# Side-chain requirements of a minibinder against FliS

The target is FliS from Epsilonproteobacteria, a flagellar secretion chaperone that escorts flagellin for export. The site is a largely helical surface, with aromatic and aliphatic side chains bordered by acidic ones.

Target sequence: MTSNLAYNTYAQNNIGVESPEKLIQMMYEGILRFNMQAKRSMNENDIERRTYWINRSSAVISELINVLDYNQGDVSHYLAGLYTYQLRLLVEANLHNDSTKLDEINQVFKGLLEAWKESTNVASQA

The starting design is a 76-residue minibinder with four helices: MISALLMLVFLAFFLIKRFGKDPKKNKKLKKRVKRRAARGDPEAITDEIFDFVEESNLPDWYKKLVRERRRKRKRR

Here is the predicted structure of the unmutated complex.
Amino acid sequence: MTSNLAYNTYAQNNIGVESPEKLIQMMYEGILRFNMQAKRSMNENDIERRTYWINRSSAVISELINVLDYNQGDVSHYLAGLYTYQLRLLVEANLHNDSTKLDEINQVFKGLLEAWKESTNVASQA
Amino acid sequence: MISALLMLVFLAFFLIKRFGKDPKKNKKLKKRVKRRAARGDPEAITDEIFDFVEESNLPDWYKKLVRERRRKRKRR
């Protein structure tokens, strides 16, 4: 549908992706939600749904790594290291059906989300 | 877009919150980071992050990454 394409372009430019700071916040929030769904799927012994939600979480974390500007100095490398370690924990969580790894990952991303909000005042824009 | 200064402040606040053990020291360090950010001094914030990481219980692989980046930055 051509109207859906036009709407998505409009939304990206004018509402949902207008601010890079808001985009990062939304990515952290998505990771938290996807990991919670993965944990739910572990509790239900649903391997297919567990893997689905972990893959979605991994994709967002990979995108966080990909959008870093490595010419900004050491900070981008420090963040990439933290993100890469979370990806390894996601693999371990899925391989061993280990929800404690999902809890560890979410403790990190809750901390990142809180620090991001404090640093950017993004919450004041909402 | 997103400046290096903002990213440094962000990383410092995250590390202090996640790995800081002493609330009084954490509060003082956050104030120093804010002051250095207001002066536009990313190098000073980077040094604060390095000192914090070395004194923390962060994993050795992360301390090694931070040491390696500091060494390359100082060109030695």

All structures and binding outcomes here are computed, and none has been checked by experiment. Each candidate is made from the running best and compared with it.

## 1. Ile49 to Phe

Mutating Ile49 to Phe in binder helix 3 gives a far poorer predicted binder. The isoleucine rests against target Tyr78, whereas the mutant cannot be placed on the target with any confidence. A rigid ring may be too bulky here, though there are no reliable new contacts to confirm that. Ile49 stays.

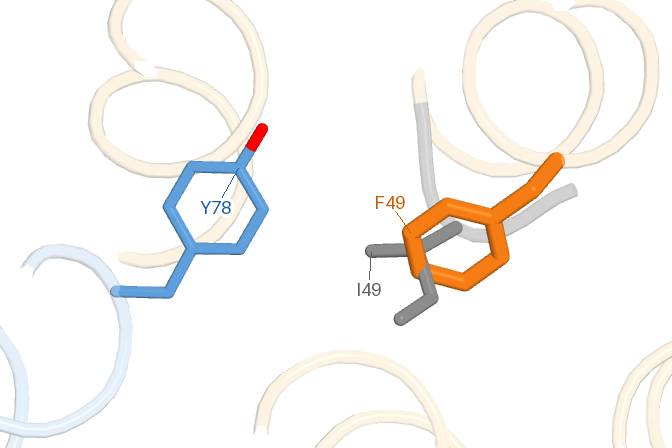
Ile49 to Phe, laid onto the earlier design's pose, with the old side chain gray, the new one orange and target Tyr78 blue. Only one of the repeated predictions is pictured each time, with dashes for its possible hydrogen bonds; the description keeps to bonds found in a majority of the models.

## 2. Phe10 to Trp

With Phe10 mutated to Trp in binder helix 1, the candidate underperforms in silico and is dropped. Both rings touch target Tyr28, Leu79, Leu112, Ala115 and Trp116, and the indole adds a hydrogen bond to the Leu112 backbone. However, binder Ile2, Met7 and Leu11 lose contact with target Pro20, Trp116 and Val75, respectively. The larger ring probably unseats its neighbours.

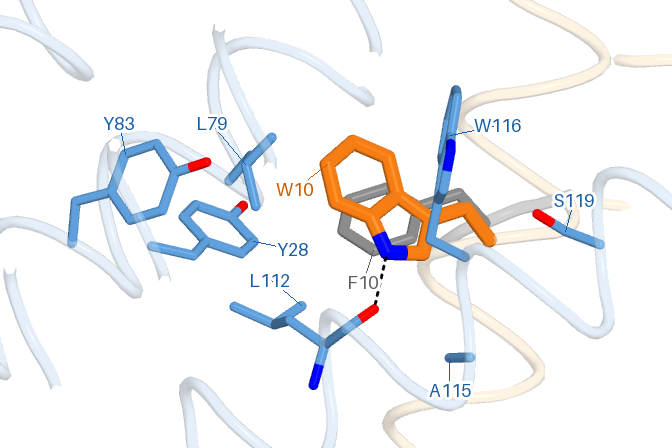
Phe10 to Trp among target Tyr28, Leu79, Leu112, Ala115 and Trp116.

## 3. Leu6 to Lys

Leu6 to Lys, in binder helix 1, is predicted to strengthen binding greatly, and this candidate becomes the running best. Leucine simply lies against target Ser119 and Thr120. Lysine hydrogen-bonds to both and to the backbone of target Trp116, and its packing extends to Trp116 and Ala123. A long chain ending in a hydrogen-bond donor seems well matched to these hydroxyl and carbonyl oxygens.

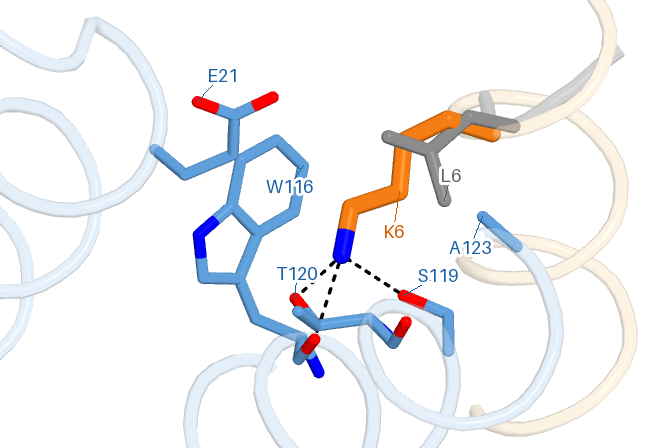
Leu6 to Lys beside target Glu21, Trp116, Ser119, Thr120 and Ala123.

## 4. Asn26 to Gly

Changing Asn26 to Gly in binder helix 2 leaves predicted binding about the same. Neither residue makes lasting contact with FliS, which probably explains the indifference. The running best keeps Asn26.

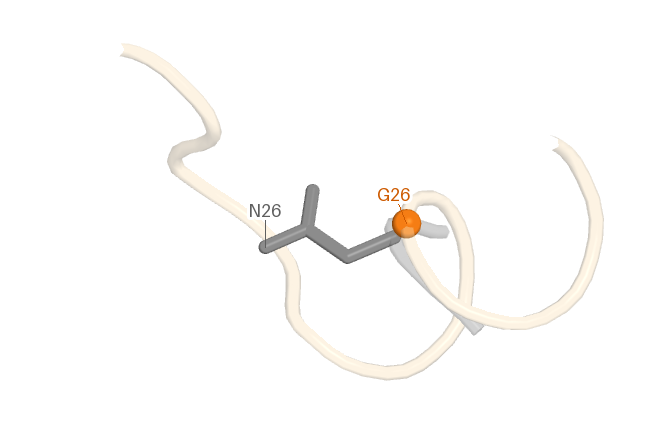
Asn26 to Gly, with no target residue near enough to draw.

## 5. Arg73 to Asn

The candidate carrying Arg73 to Asn, in binder helix 4, performs about level with the running best in silico. Arginine forms a salt bridge with target Asp74, while asparagine touches the same residue and hydrogen-bonds to it. A neutral donor can apparently stand in for the charge, but the mutation is not carried forward.

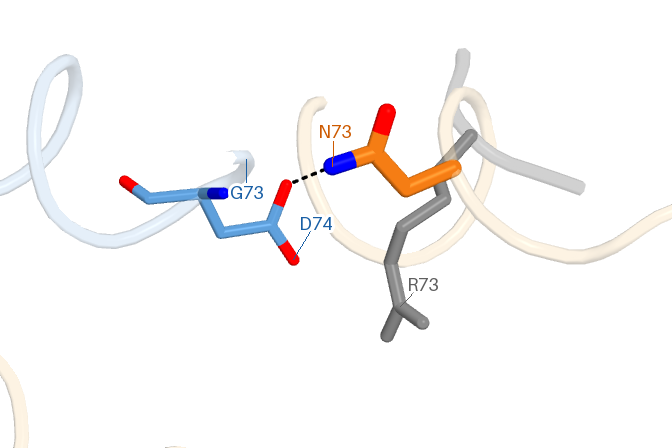
Arg73 to Asn near target Gly73 and Asp74.

## 6. Val66 to Ile

Val66 to Ile, also in binder helix 4, is predicted to weaken binding, so valine stays. Both side chains meet target Tyr78, and the contacts do not explain the difference. There may be little room for the extra carbon.

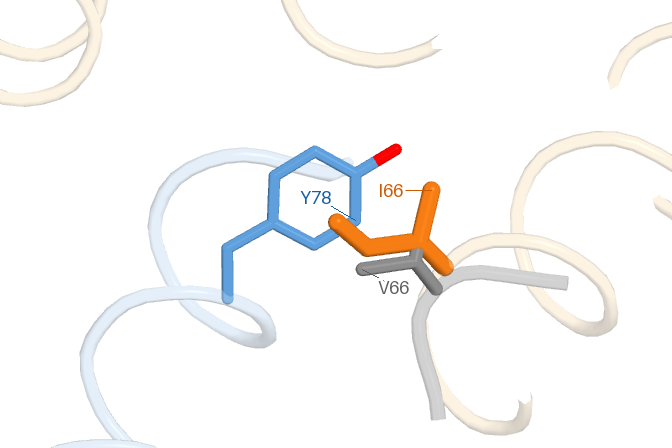
Val66 to Ile next to target Tyr78.

## 7. Met7 to Leu

Mutating Met7 to Leu in binder helix 1 yields a better predicted binder and a new running best. Leucine keeps methionine's contacts with target Val75 and Trp116 and also reaches Leu79. Meanwhile, a backbone hydrogen bond to target Gln72 passes from binder Ile2 to Ala4. The branched side chain plausibly fills this hydrophobic patch more snugly.

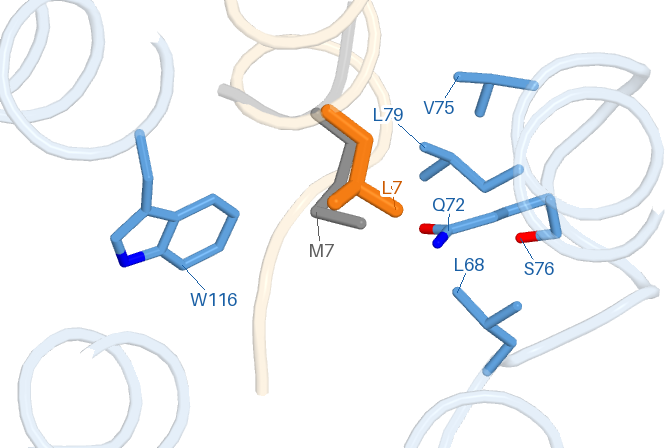
Met7 to Leu among target Gln72, Val75, Leu79 and Trp116.

## 8. Lys6 to Leu

With Lys6 mutated back to Leu in binder helix 1, the candidate underperforms in silico by a wide margin. Leucine still touches target Trp116, Ser119 and Thr120, but cannot offer Thr120 a side-chain hydrogen bond. Binder Ile2 also loses target Glu21, and binder Ala4 loses its backbone bond to target Gln72. Packing alone appears insufficient here, and Lys6 is retained.

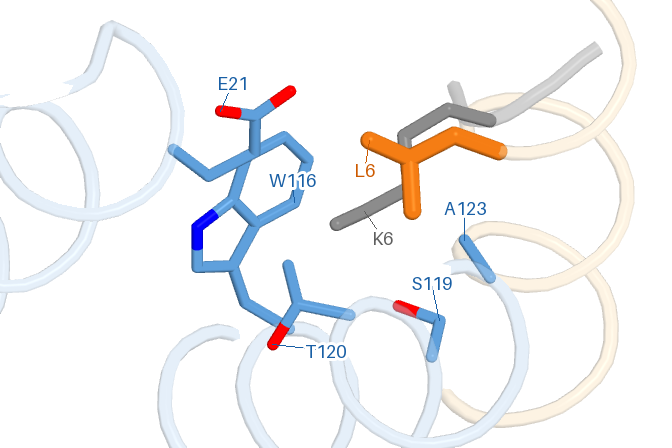
Lys6 to Leu beside target Glu21, Trp116, Ser119, Thr120 and Ala123.

## 9. Lys17 to Arg

Lys17 to Arg, further along binder helix 1, makes a poorer predicted binder and is set aside. Lysine's salt bridge with target Glu114 gives way to simple contact, although binder Ile2 regains its backbone bond to target Gln72. Since the charge is unchanged, the reach or shape of the guanidinium group may be the problem.

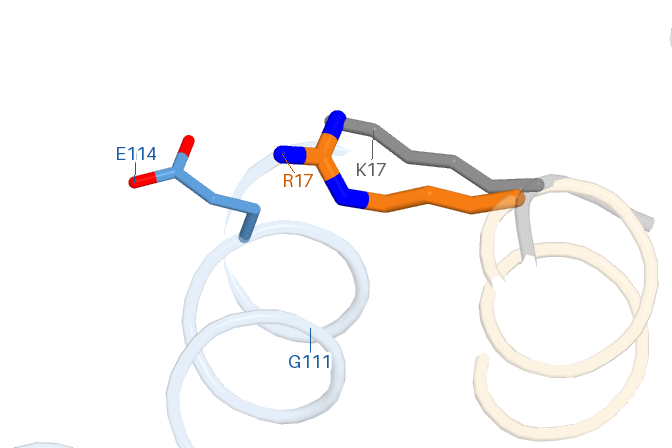
Lys17 to Arg near target Gly111 and Glu114.

## 10. Arg73 to Lys

Changing Arg73 to Lys in binder helix 4 is predicted to weaken binding. Lysine only grazes target Asp74, and the salt bridge disappears, though binder Leu65 picks up contact with target Tyr78. Given that asparagine is tolerated, engaging the aspartate seems to matter more than carrying a positive charge. Arg73 stays.

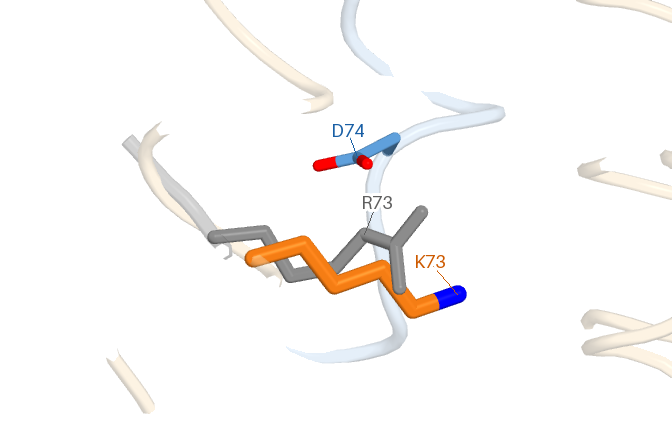
Arg73 to Lys beside target Asp74.

## 11. Tyr62 to Asn

The candidate with Tyr62 mutated to Asn, in binder helix 4, is a far poorer predicted binder and is dropped. Tyrosine lies across target Tyr78, Gly81 and Leu82 and hydrogen-bonds to the Tyr78 backbone. Asparagine still touches and hydrogen-bonds to Tyr78, but misses the other two.

Other contacts shift too: binder Ile49 leaves target Tyr78 and binder Arg69 leaves target His77, while binder Leu15 and Phe50 meet target Tyr78 and Asp74, respectively. This suggests that the ring helps seat the surrounding helices.

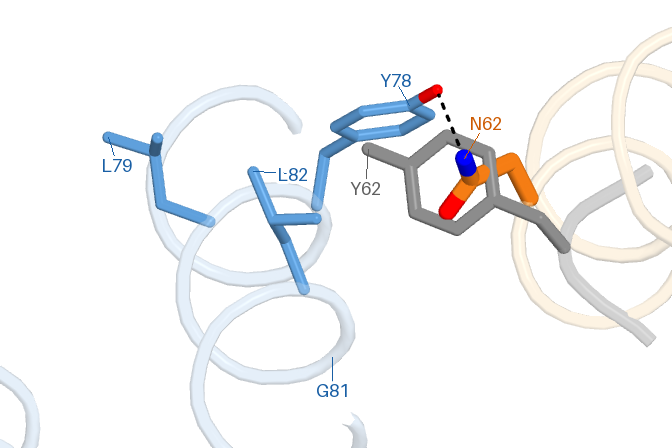
Tyr62 to Asn with target Tyr78, Leu79, Gly81 and Leu82.

## 12. Phe50 to Ala

With Phe50 mutated to Ala in binder helix 3, the candidate outperforms the running best in silico and replaces it. Phenylalanine has no persistent target contact, and alanine only brushes target Tyr78, so the benefit is probably indirect. Binder Thr46 now reaches target Asp74, binder Lys6 reaches target Ala123, and the backbone bond to target Gln72 returns from binder Ala4 to Ile2. Removing bulk may let the binder settle more comfortably.

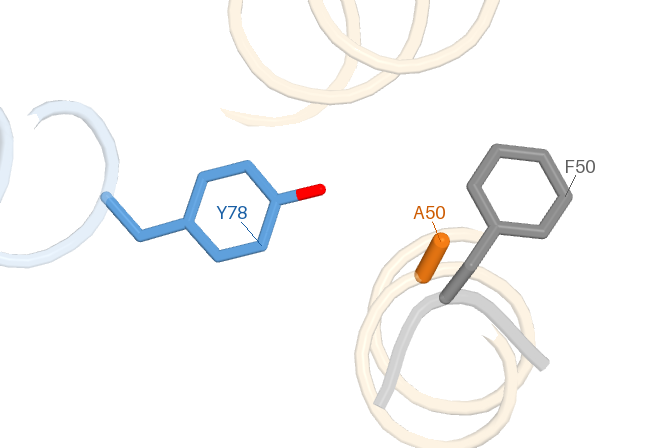
Phe50 to Ala near target Tyr78.

## 13. Arg69 to Leu

Arg69 to Leu, in binder helix 4, is predicted to weaken binding. Leucine preserves the contacts with target Asp74, His77 and Tyr78 but cannot form the salt bridge to Asp74. Among several distant shifts, binder Lys6 loses target Ser119 and its bond to the target Trp116 backbone, while gaining target Glu21. Both the missing charge pair and these shifts may contribute, and Arg69 is kept.

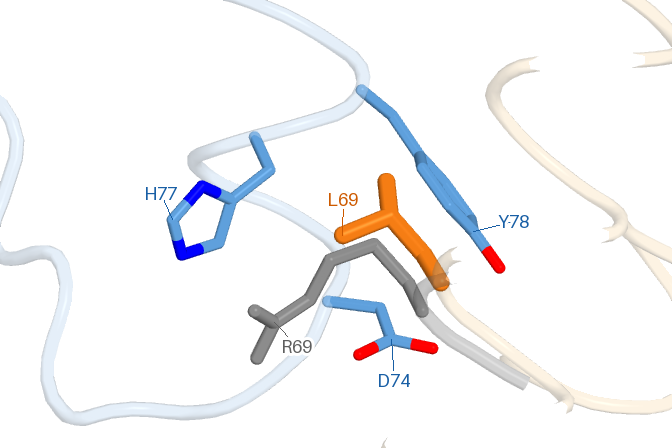
Arg69 to Leu beside target Asp74, His77 and Tyr78.

## 14. Tyr62 to Phe

Mutating Tyr62 to Phe in binder helix 4 makes little difference to predicted binding, and tyrosine stays. The ring still meets target Tyr78 and Leu82, though the backbone hydrogen bond and the contact with target Gly81 go, and binder Phe14 loses target Leu82. Set beside the asparagine result, this suggests that the ring matters much more than the hydroxyl.

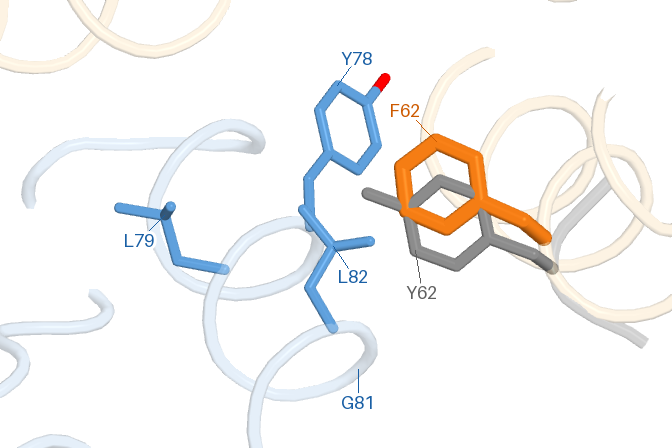
Tyr62 to Phe with target Tyr78, Leu79, Gly81 and Leu82.

## 15. Trp61 to Val

The candidate carrying Trp61 to Val, in binder helix 4, underperforms in silico. Tryptophan spans target Gly81 and Tyr85, whereas valine reaches only Tyr85. Glycine leaves a flat patch on a helix, which a broad indole probably covers better. Trp61 remains.

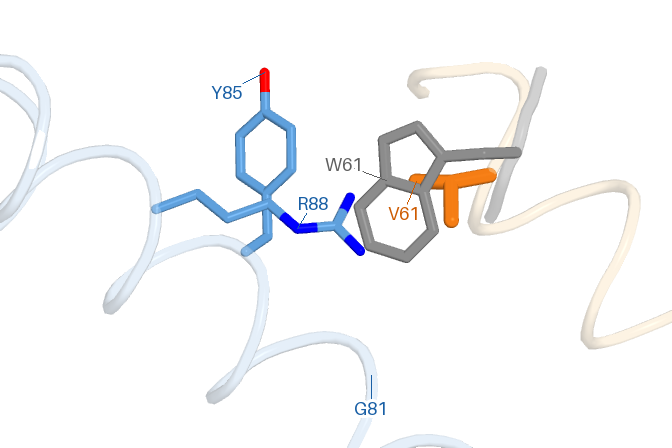
Trp61 to Val near target Gly81, Tyr85 and Arg88.

## 16. Lys17 to Thr

Lys17 to Thr, in binder helix 1, gives a poorer predicted binder and is not kept. The salt bridge to target Glu114 vanishes, and the short threonine finds no lasting partner on FliS. Binder Lys6 also loses target Ala123 and its bond to the target Trp116 backbone. As with arginine, the lost salt bridge is the likeliest cause.

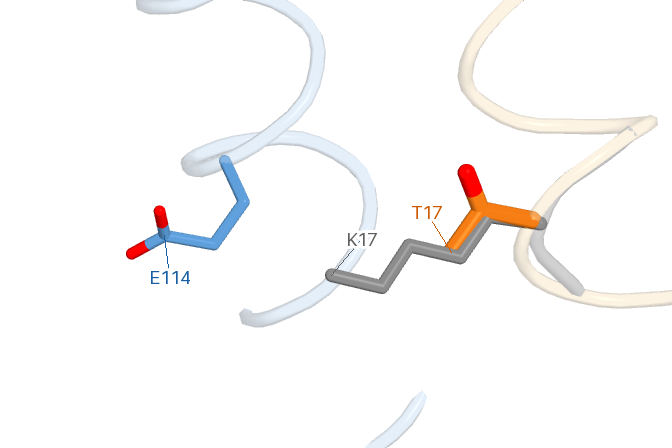
Lys17 to Thr near target Glu114.

## What FliS wants from a binder

The overall best design carries Leu6 to Lys, Met7 to Leu and Phe50 to Ala. It is a far better predicted binder than the start, and its interface is modelled with confidence.

Final sequence: MISALKLLVFLAFFLIKRFGKDPKKNKKLKKRVKRRAARGDPEAITDEIADFVEESNLPDWYKKLVRERRRKRKRR

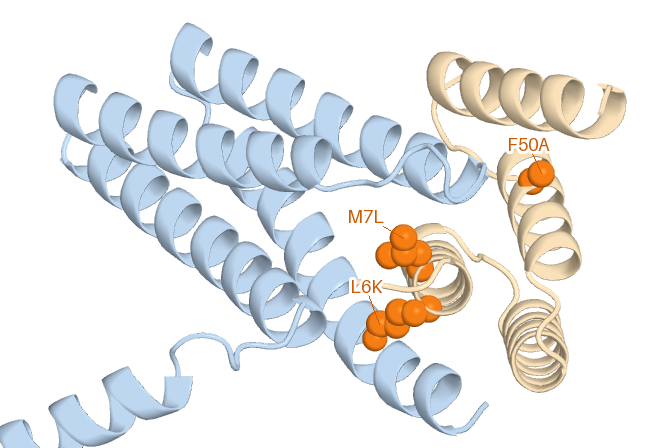
The whole final complex, with the target pale blue, the binder pale orange and side chains that differ from the start as orange spheres.

On binder helix 1, the predictions favor a hydrophobic face, with leucine at 7 and phenylalanine at 10 against target Leu79 and Trp116. Binder Leu11 and Phe14 extend that face, though neither is varied here. Polar contacts flank it: lysine at 6 donates hydrogen bonds around target Ser119 and Thr120, and lysine at 17 pairs with target Glu114.

Around target Tyr78, the predictions favor binder Ile49, Val66 and an aromatic ring at 62, with a small residue at 50 and tryptophan at 61 covering target Gly81 and Tyr85. Target Asp74 is best served by arginine at binder position 69 and a donor that engages it, arginine or asparagine, at 73.

The changes to avoid in the binder are extra bulk at 10, 49 and 66, loss of the rings at 61 and 62, and leucine in place of the charged side chains at 6 and 69. Even exchanging lysine and arginine at 17 or 73 is predicted to weaken binding, so preserving a charge is no guarantee of preserving its salt bridge.